# Designing a minibinder against precorrin methylase

The target is a precorrin methylase protein from Caballeronia.

Target sequence: MAALKWGIHAMKLCEHAMRLAVGIGCRRGASADAIESAVRRALGARAFGDIACVASIDAKRDEAGLLAFCARYRLPLHFFSAEEIVKAPGGAVSHRASKQFNVDGVCEPCALLAGNADTLIVPKTIDGGVTVAIAMMHAPLKNAI

Starting binder sequence: MNEYEQIYLEFVDNFKKLAKEHRQELIEEGDSPEEVKGMMAFLIAQFMKLLGKKIKSEIKANQ

Modelled complex:
């Protein structure tokens, strides 16, 4: 009985360790296709199917392209406040952008927050007015809420 | 180092962090050293199996 429960727990931990968190910044009106293109460029050889979630700043809650991209692929989409972003690992680097919450300032801290991570595997990339950064999902998932 | 080797190392490094935290949680829950050792060995073996299958599948899919 305990060995079966442990085996299920171990599988969940192992699968989580191979998942990615994607942070996105975009200018107003960025299309879903532009966002997808930027994400695929940032991934490189990494599998799109490894993406566990997408994150951005609260100000992007009504960006139709971002919402459509995430809905298309059934990707969870998380939003962080400016305050959360400033406190994130590397948030000091993005702190100059606290008065400049634009496409350049949010993708890296959002990836780190969403992944519960302190380092990026893909630093900020810029493509067509969309910025993307990628972190590994770090376990345990206690900060994933 | 090729792209797949780098991706492999990224997964391994993330797993090491996971495994370290999980081992500590087991100790705090009062599991014996022998139980923790066995659980960690099982976790490591499962991870290496899953990672190996995943990387082989991704290499094949990209050929």

All structures and outcomes here are computed predictions, not laboratory measurements.

## The binder's first helix and the adjoining loop

Round 1. Is the F15Q version predicted to be a better binder than the starting design?

Prediction: No, it is a far poorer one. The binder's Phe15 rests against target Ala17, and with glutamine in its place the binder cannot be placed reliably on the target. A polar amide is probably a poor substitute for an aromatic ring on this nonpolar spot. The starting design remains the running best.

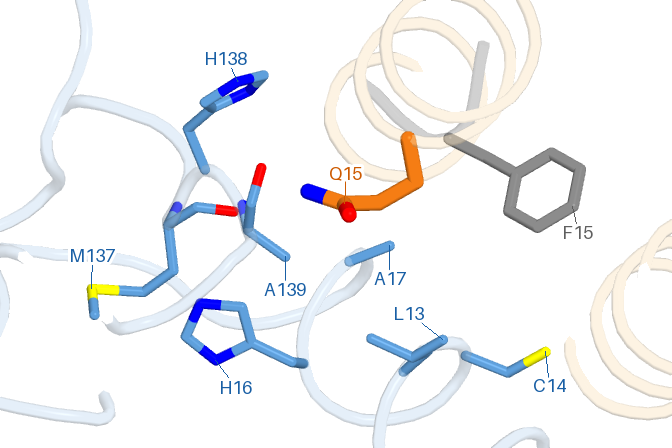
F15Q laid onto the earlier design's pose, with the old side chain gray, the new one orange and target residues, including Leu13, Cys14 and Ala17, blue. These views use one predicted model apiece and draw its polar contacts as dashes; a bond that most other predictions lack is treated as absent in the text.

Round 2. Does D31Y improve predicted binding to the target?

Prediction: Yes, greatly, and this variant becomes the running best. Neither aspartate nor tyrosine at this binder loop position keeps a steady contact with the target. Elsewhere, the backbone of binder Met39 gains a hydrogen bond to target Trp6, while binder Lys54 loses touch with target Met18. These shifts do not readily explain so large a gain.

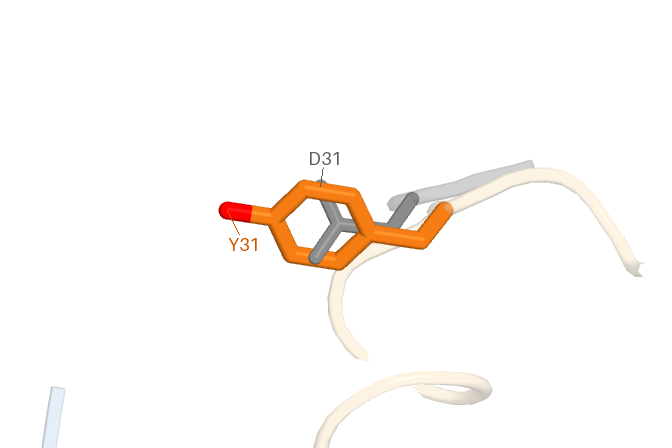
D31Y, with no target residue near enough to be drawn.

Round 3. Would the E3Q variant be expected to bind less well than the running best?

Prediction: Yes, less well, so Glu3 stays. Near the start of the binder's first helix, both glutamate and glutamine lie against target Ala45. The replacement removes a negative charge while keeping nearly the same shape, so the charge may matter, though the contacts show no reason why.

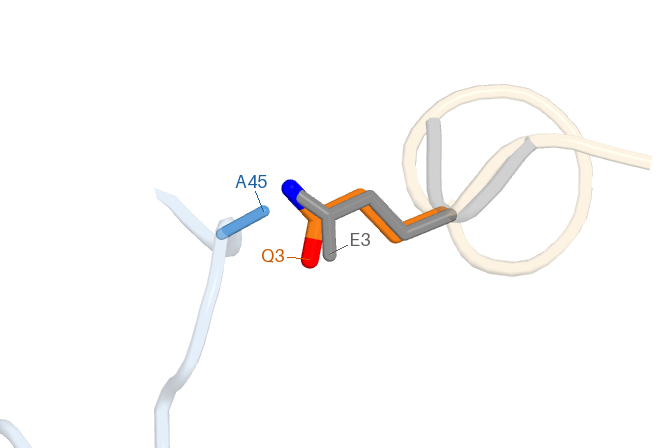
E3Q beside target Ala45.

Round 4. Is the Y8A version predicted to be a better binder than the running best?

Prediction: Yes, it is the better binder, and Ala8 is carried forward with Tyr31. Position 8 in the first helix has no lasting target contact before or after. Binder Leu18, Lys54 and Glu58 gain contacts with target His16, Met18 and Ala47, respectively, while binder Met39 loses its hydrogen bond to target Trp6 and binder Phe42 leaves target Gly7. Removing the bulky ring may help indirectly, by letting the helices settle differently.

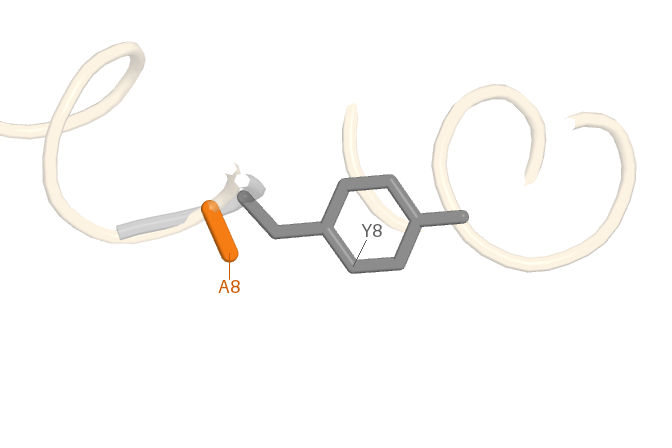
Y8A, with no target residue close enough to appear.

Round 5. Does I7V improve modelled binding?

Prediction: No, it makes binding worse, and Ile7 is kept. Both side chains at this first-helix position touch target Ala45 and Arg46, but valine is one carbon smaller and probably fills the space less well. Binder Leu51 also loses its contact with target Met18, although binder Phe42 regains target Gly7.

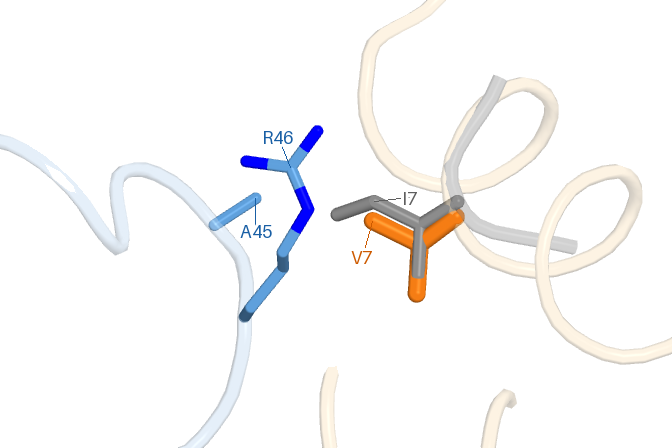
I7V next to target Ala45 and Arg46.

Round 6. Would the N14K variant be expected to bind less well than the running best?

Prediction: Yes, far less well, so Asn14 stays. This first-helix asparagine hydrogen bonds to the backbone of target Ala17 and Met137, bonds to target His138 and leans on target Met136. With lysine, no dependable bound arrangement emerges. A compact amide can both donate and accept hydrogen bonds, and a long, charged side chain that only donates probably fits this site badly.

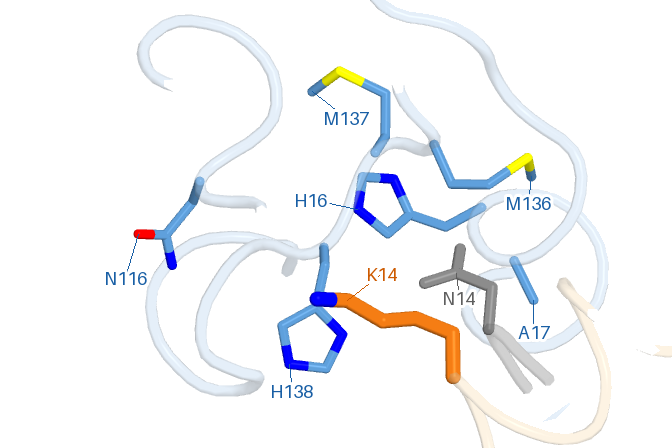
N14K overlaid on the earlier design's pose, among target residues including Ala17, Met136, Met137 and His138.

## Around target Ala47, Met18 and Met136

Round 7. Is the E58L version predicted to be a better binder than the running best?

Prediction: Yes, and Leu58 joins Ala8 and Tyr31 in the running best. Glu58, late in the binder's second helix, touches target Ala47 but sits near the like charge of target Asp50. Leucine lies against both Arg46 and Ala47 of the target, so relief of repulsion and added nonpolar contact may both contribute. Target Ala45 also gains a contact with binder Asn62 and, through its backbone, a hydrogen bond with binder Glu3.

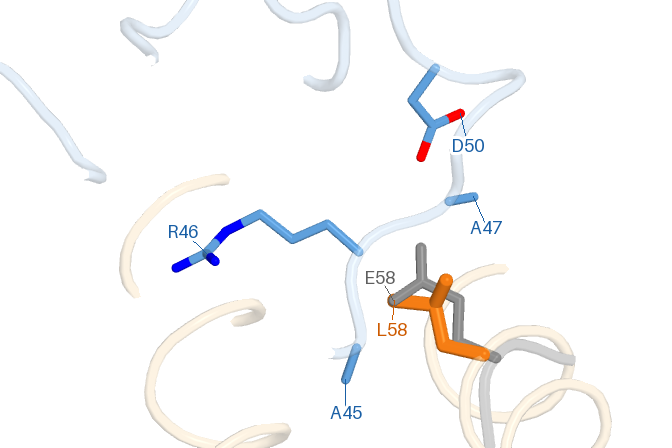
E58L with target Ala45, Arg46, Ala47 and Asp50.

Round 8. Does L51M improve predicted binding?

Prediction: No, it is roughly neutral, and Leu51 stays. Leucine and methionine both reach target Met18 from the second helix, suggesting that either nonpolar chain serves. Binder His22 loses its hydrogen bond and packing with target His9, and binder Leu50 parts from target Cys14, at no clear cost.

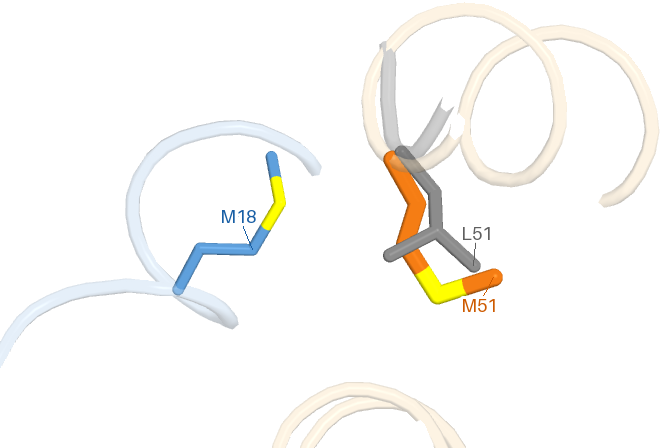
L51M beside target Met18.

Round 9. Would the F11Y variant be expected to bind less well than the running best?

Prediction: No, about as well, and Phe11 is retained. Either ring on the first helix sits against target Met18 and Met136. Tyrosine's hydroxyl adds no hydrogen bond to the target, so the ring seems to be the useful part. Binder Leu51 loses contact with target Met18 without an evident penalty.

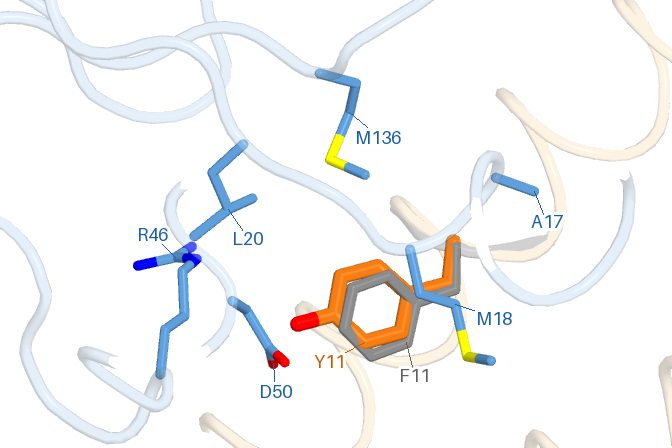
F11Y among target residues including Met18, Arg46, Asp50 and Met136.

Round 10. Is the N14M version predicted to be a better binder than the running best?

Prediction: No, they are on par, and Asn14 remains. Methionine gives up the asparagine's hydrogen bonds but nestles against the same target residues, Ala17, Met136, Met137 and His138. Binder Glu10 gains a contact with target Met136, while binder Leu18 and His22 lose target His138 and His9, respectively. Nonpolar packing can apparently make up for the hydrogen bonds here.

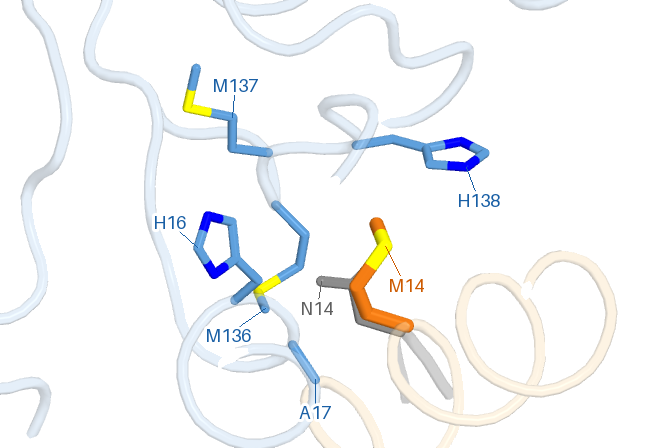
N14M with target His16, Ala17, Met136, Met137 and His138.

## Along the target helix from Trp6 to Met18

Round 11. Does M39F improve modelled binding?

Prediction: No, it makes little difference, so Met39 stays. This second-helix methionine touches target Trp6, and phenylalanine extends the contact to target His9 and Ala10. The site seems to have room for a ring, but touching more residues does not by itself make a better design.

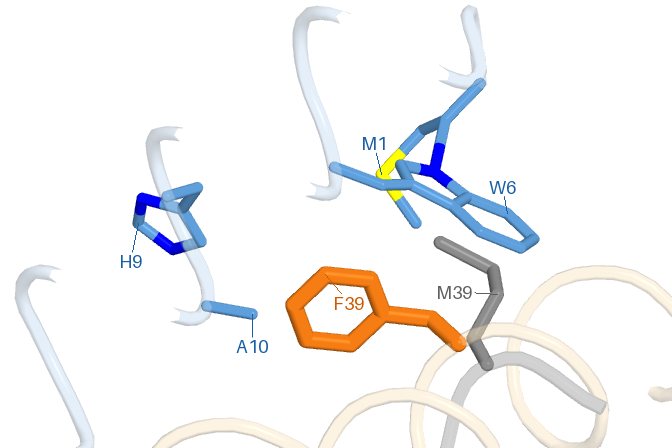
M39F near target Met1, Trp6, His9 and Ala10.

Round 12. Would the F47A variant be expected to bind less well than the running best?

Prediction: Yes, less well, and Phe47 is kept. Its ring, on the second helix, covers target Cys14 and Met18, whereas alanine only grazes Cys14. Binder Phe11 shifts from target Met136 to Ala17, and binder Phe15 and Leu51 lose target Leu13 and Met18, respectively. The replacement probably leaves a hollow in the nonpolar interface, which new contacts from binder Leu18 and His22 to target Leu141 do not offset.

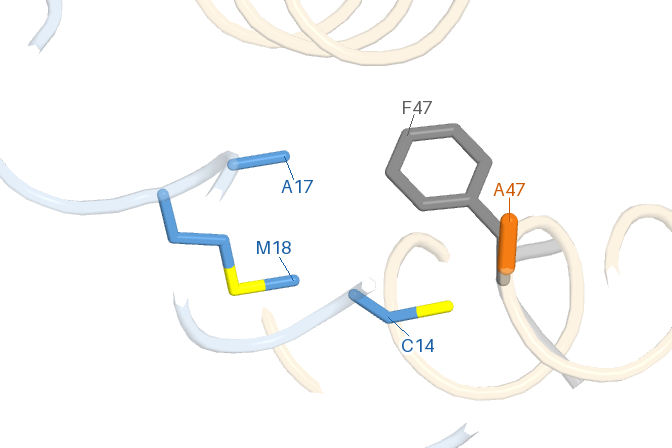
F47A facing target Cys14, Ala17 and Met18.

Round 13. Is the Y31D version predicted to be a better binder than the running best?

Prediction: No, the two are level, and Tyr31 stays. Neither loop residue holds a steady contact with the target. This reverses the replacement that helped greatly in round 2, now in a binder that also carries Ala8 and Leu58. Its effect may depend on the rest of the sequence, but the contacts leave the difference unexplained.

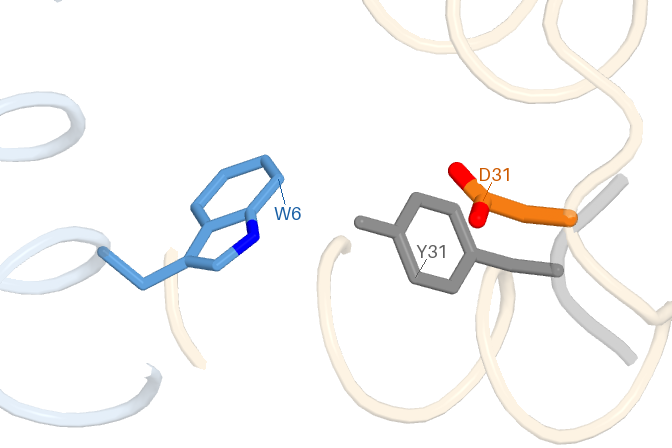
Y31D with target Trp6.

Round 14. Does L43I improve predicted binding?

Prediction: No, it is about neutral, so Leu43 remains. From the second helix, leucine meets target Ala10 and Leu13. Isoleucine keeps both and adds target Trp6, while binder Phe15 loses target Leu13. The two side chains are alike in size and hydrophobicity, which probably matters more here than where they branch.

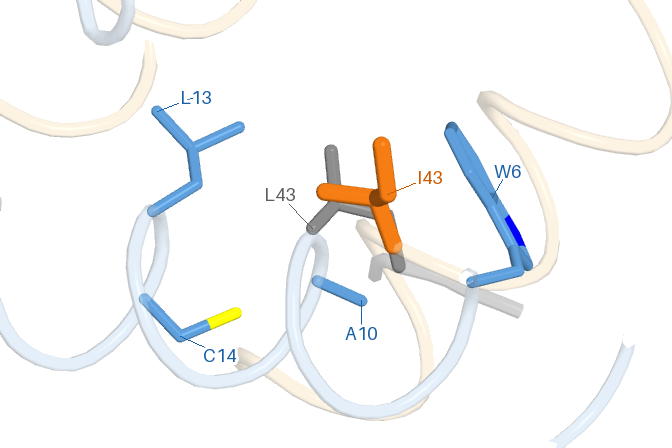
L43I beside target Trp6, Ala10, Leu13 and Cys14.

Round 15. Would the H22F variant be expected to bind less well than the running best?

Prediction: No, about as well, and His22 is retained. Late in the first helix, the histidine hydrogen bonds to target His9 and rests against it and target Leu13. Phenylalanine keeps Leu13 and exchanges His9 for target Trp6 and Ile145. The new nonpolar contacts seem to balance the lost polar one.

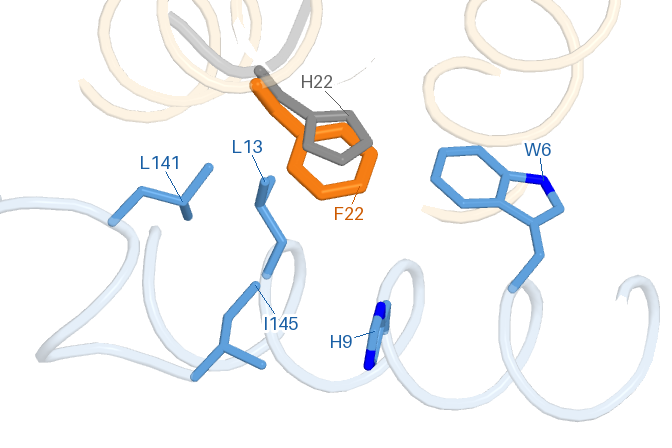
H22F among target Trp6, His9, Leu13, Leu141 and Ile145.

Round 16. With Leu58 now present, is the N14K version predicted to be a better binder than the running best?

Prediction: No, it is a far poorer one, and Asn14 stays. Lysine keeps the contact with target Met136 and the hydrogen bonds to target His138 and the Met137 backbone, but lacks the bond to the backbone of target Ala17. Binder Phe15 comes away from target Leu13 and Ala17, and binder Leu18 from target His138, although binder His22 and Glu25 reach target Leu141. Since methionine is tolerated without any of these hydrogen bonds, lysine's charge and the disturbed packing are likelier causes than the missing bond alone.

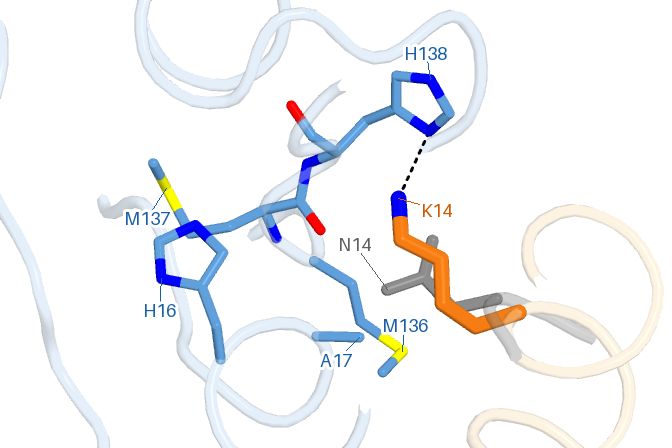
N14K with target His16, Ala17, Met136, Met137 and His138.

Round 17. Does L43R improve modelled binding?

Prediction: No, it makes binding much worse, and Leu43 is kept. The binder's leucine fits against target Ala10 and Leu13, while the arginine variant finds no convincing position on the target. Given that isoleucine is accepted, the likely trouble is a longer, charged side chain on a nonpolar patch.

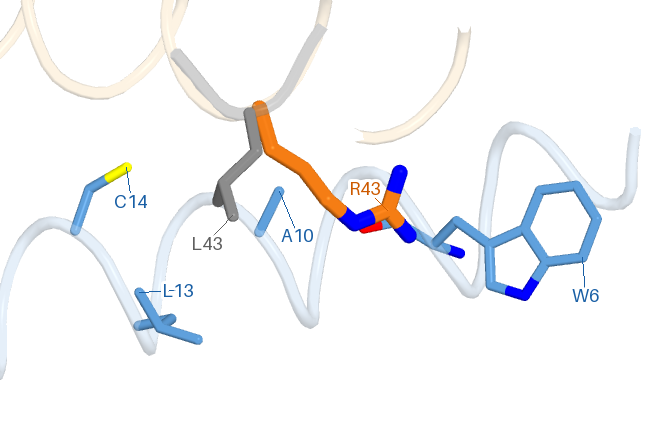
L43R superimposed on the earlier design's pose, near target Trp6, Ala10, Leu13 and Cys14.

Round 18. Would the F42W variant be expected to bind less well than the running best?

Prediction: No, about equally well, and Phe42 stays. On the second helix, phenylalanine lies over target Gly7 and Ala10, small residues that probably leave room for a broad ring. Tryptophan keeps both and adds target Trp6, but binder His22 loses its hydrogen bond and packing with target His9.

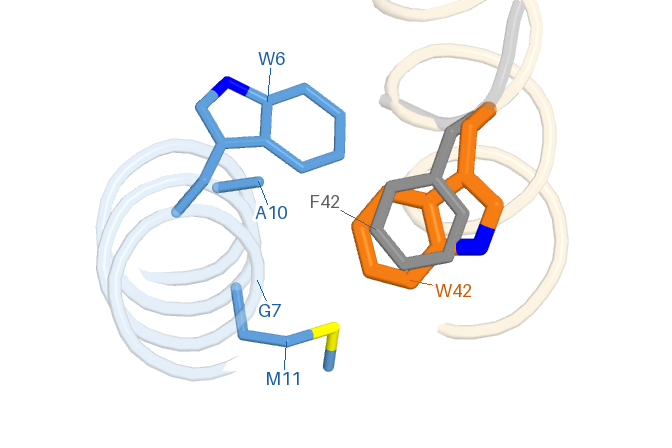
F42W beside target Trp6, Gly7, Ala10 and Met11.

## The whole interface

The overall best design comes from round 7. It carries Y8A, D31Y and E58L and is predicted to bind far better than the starting design.

Final binder sequence: MNEYEQIALEFVDNFKKLAKEHRQELIEEGYSPEEVKGMMAFLIAQFMKLLGKKIKSLIKANQ

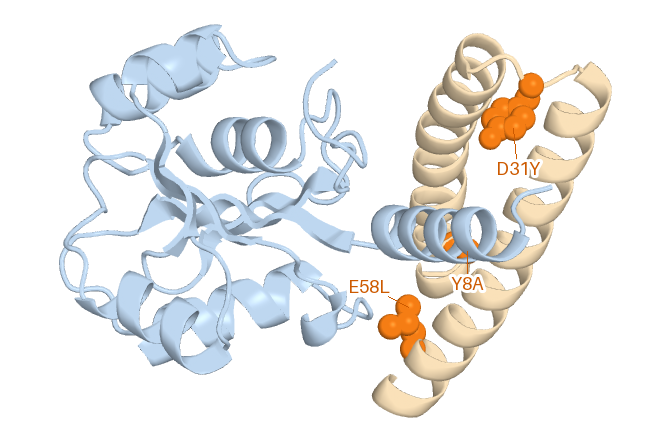
The final complex, with the target pale blue, the binder pale orange and the side chains that differ from the start shown as orange spheres.

What does this target want from a binder?

The predictions favor a nonpolar face against the target helix that bears Ala10, Leu13, Cys14, Ala17 and Met18. On the binder, that means phenylalanine at 15 and 47 and leucine or isoleucine at 43. There is latitude nearby: position 11 takes phenylalanine or tyrosine, 22 histidine or phenylalanine, 39 methionine or phenylalanine, 42 phenylalanine or tryptophan, and 51 leucine or methionine.

Binder position 14, between target Ala17 and Met136 to His138, fares best with an uncharged side chain, either hydrogen-bonding asparagine or nonpolar methionine. Along the target loop from Ala45 to Ala47, the predictions prefer binder Glu3, Ile7 and Leu58. Away from direct contact, they favor alanine over tyrosine at binder position 8, while the benefit of binder Tyr31 appears to depend on context.

They disfavor positive charge at binder positions 14 and 43, glutamine at 3 or 15, smaller side chains at 7 and 47, and an acidic residue at 58, close to target Asp50.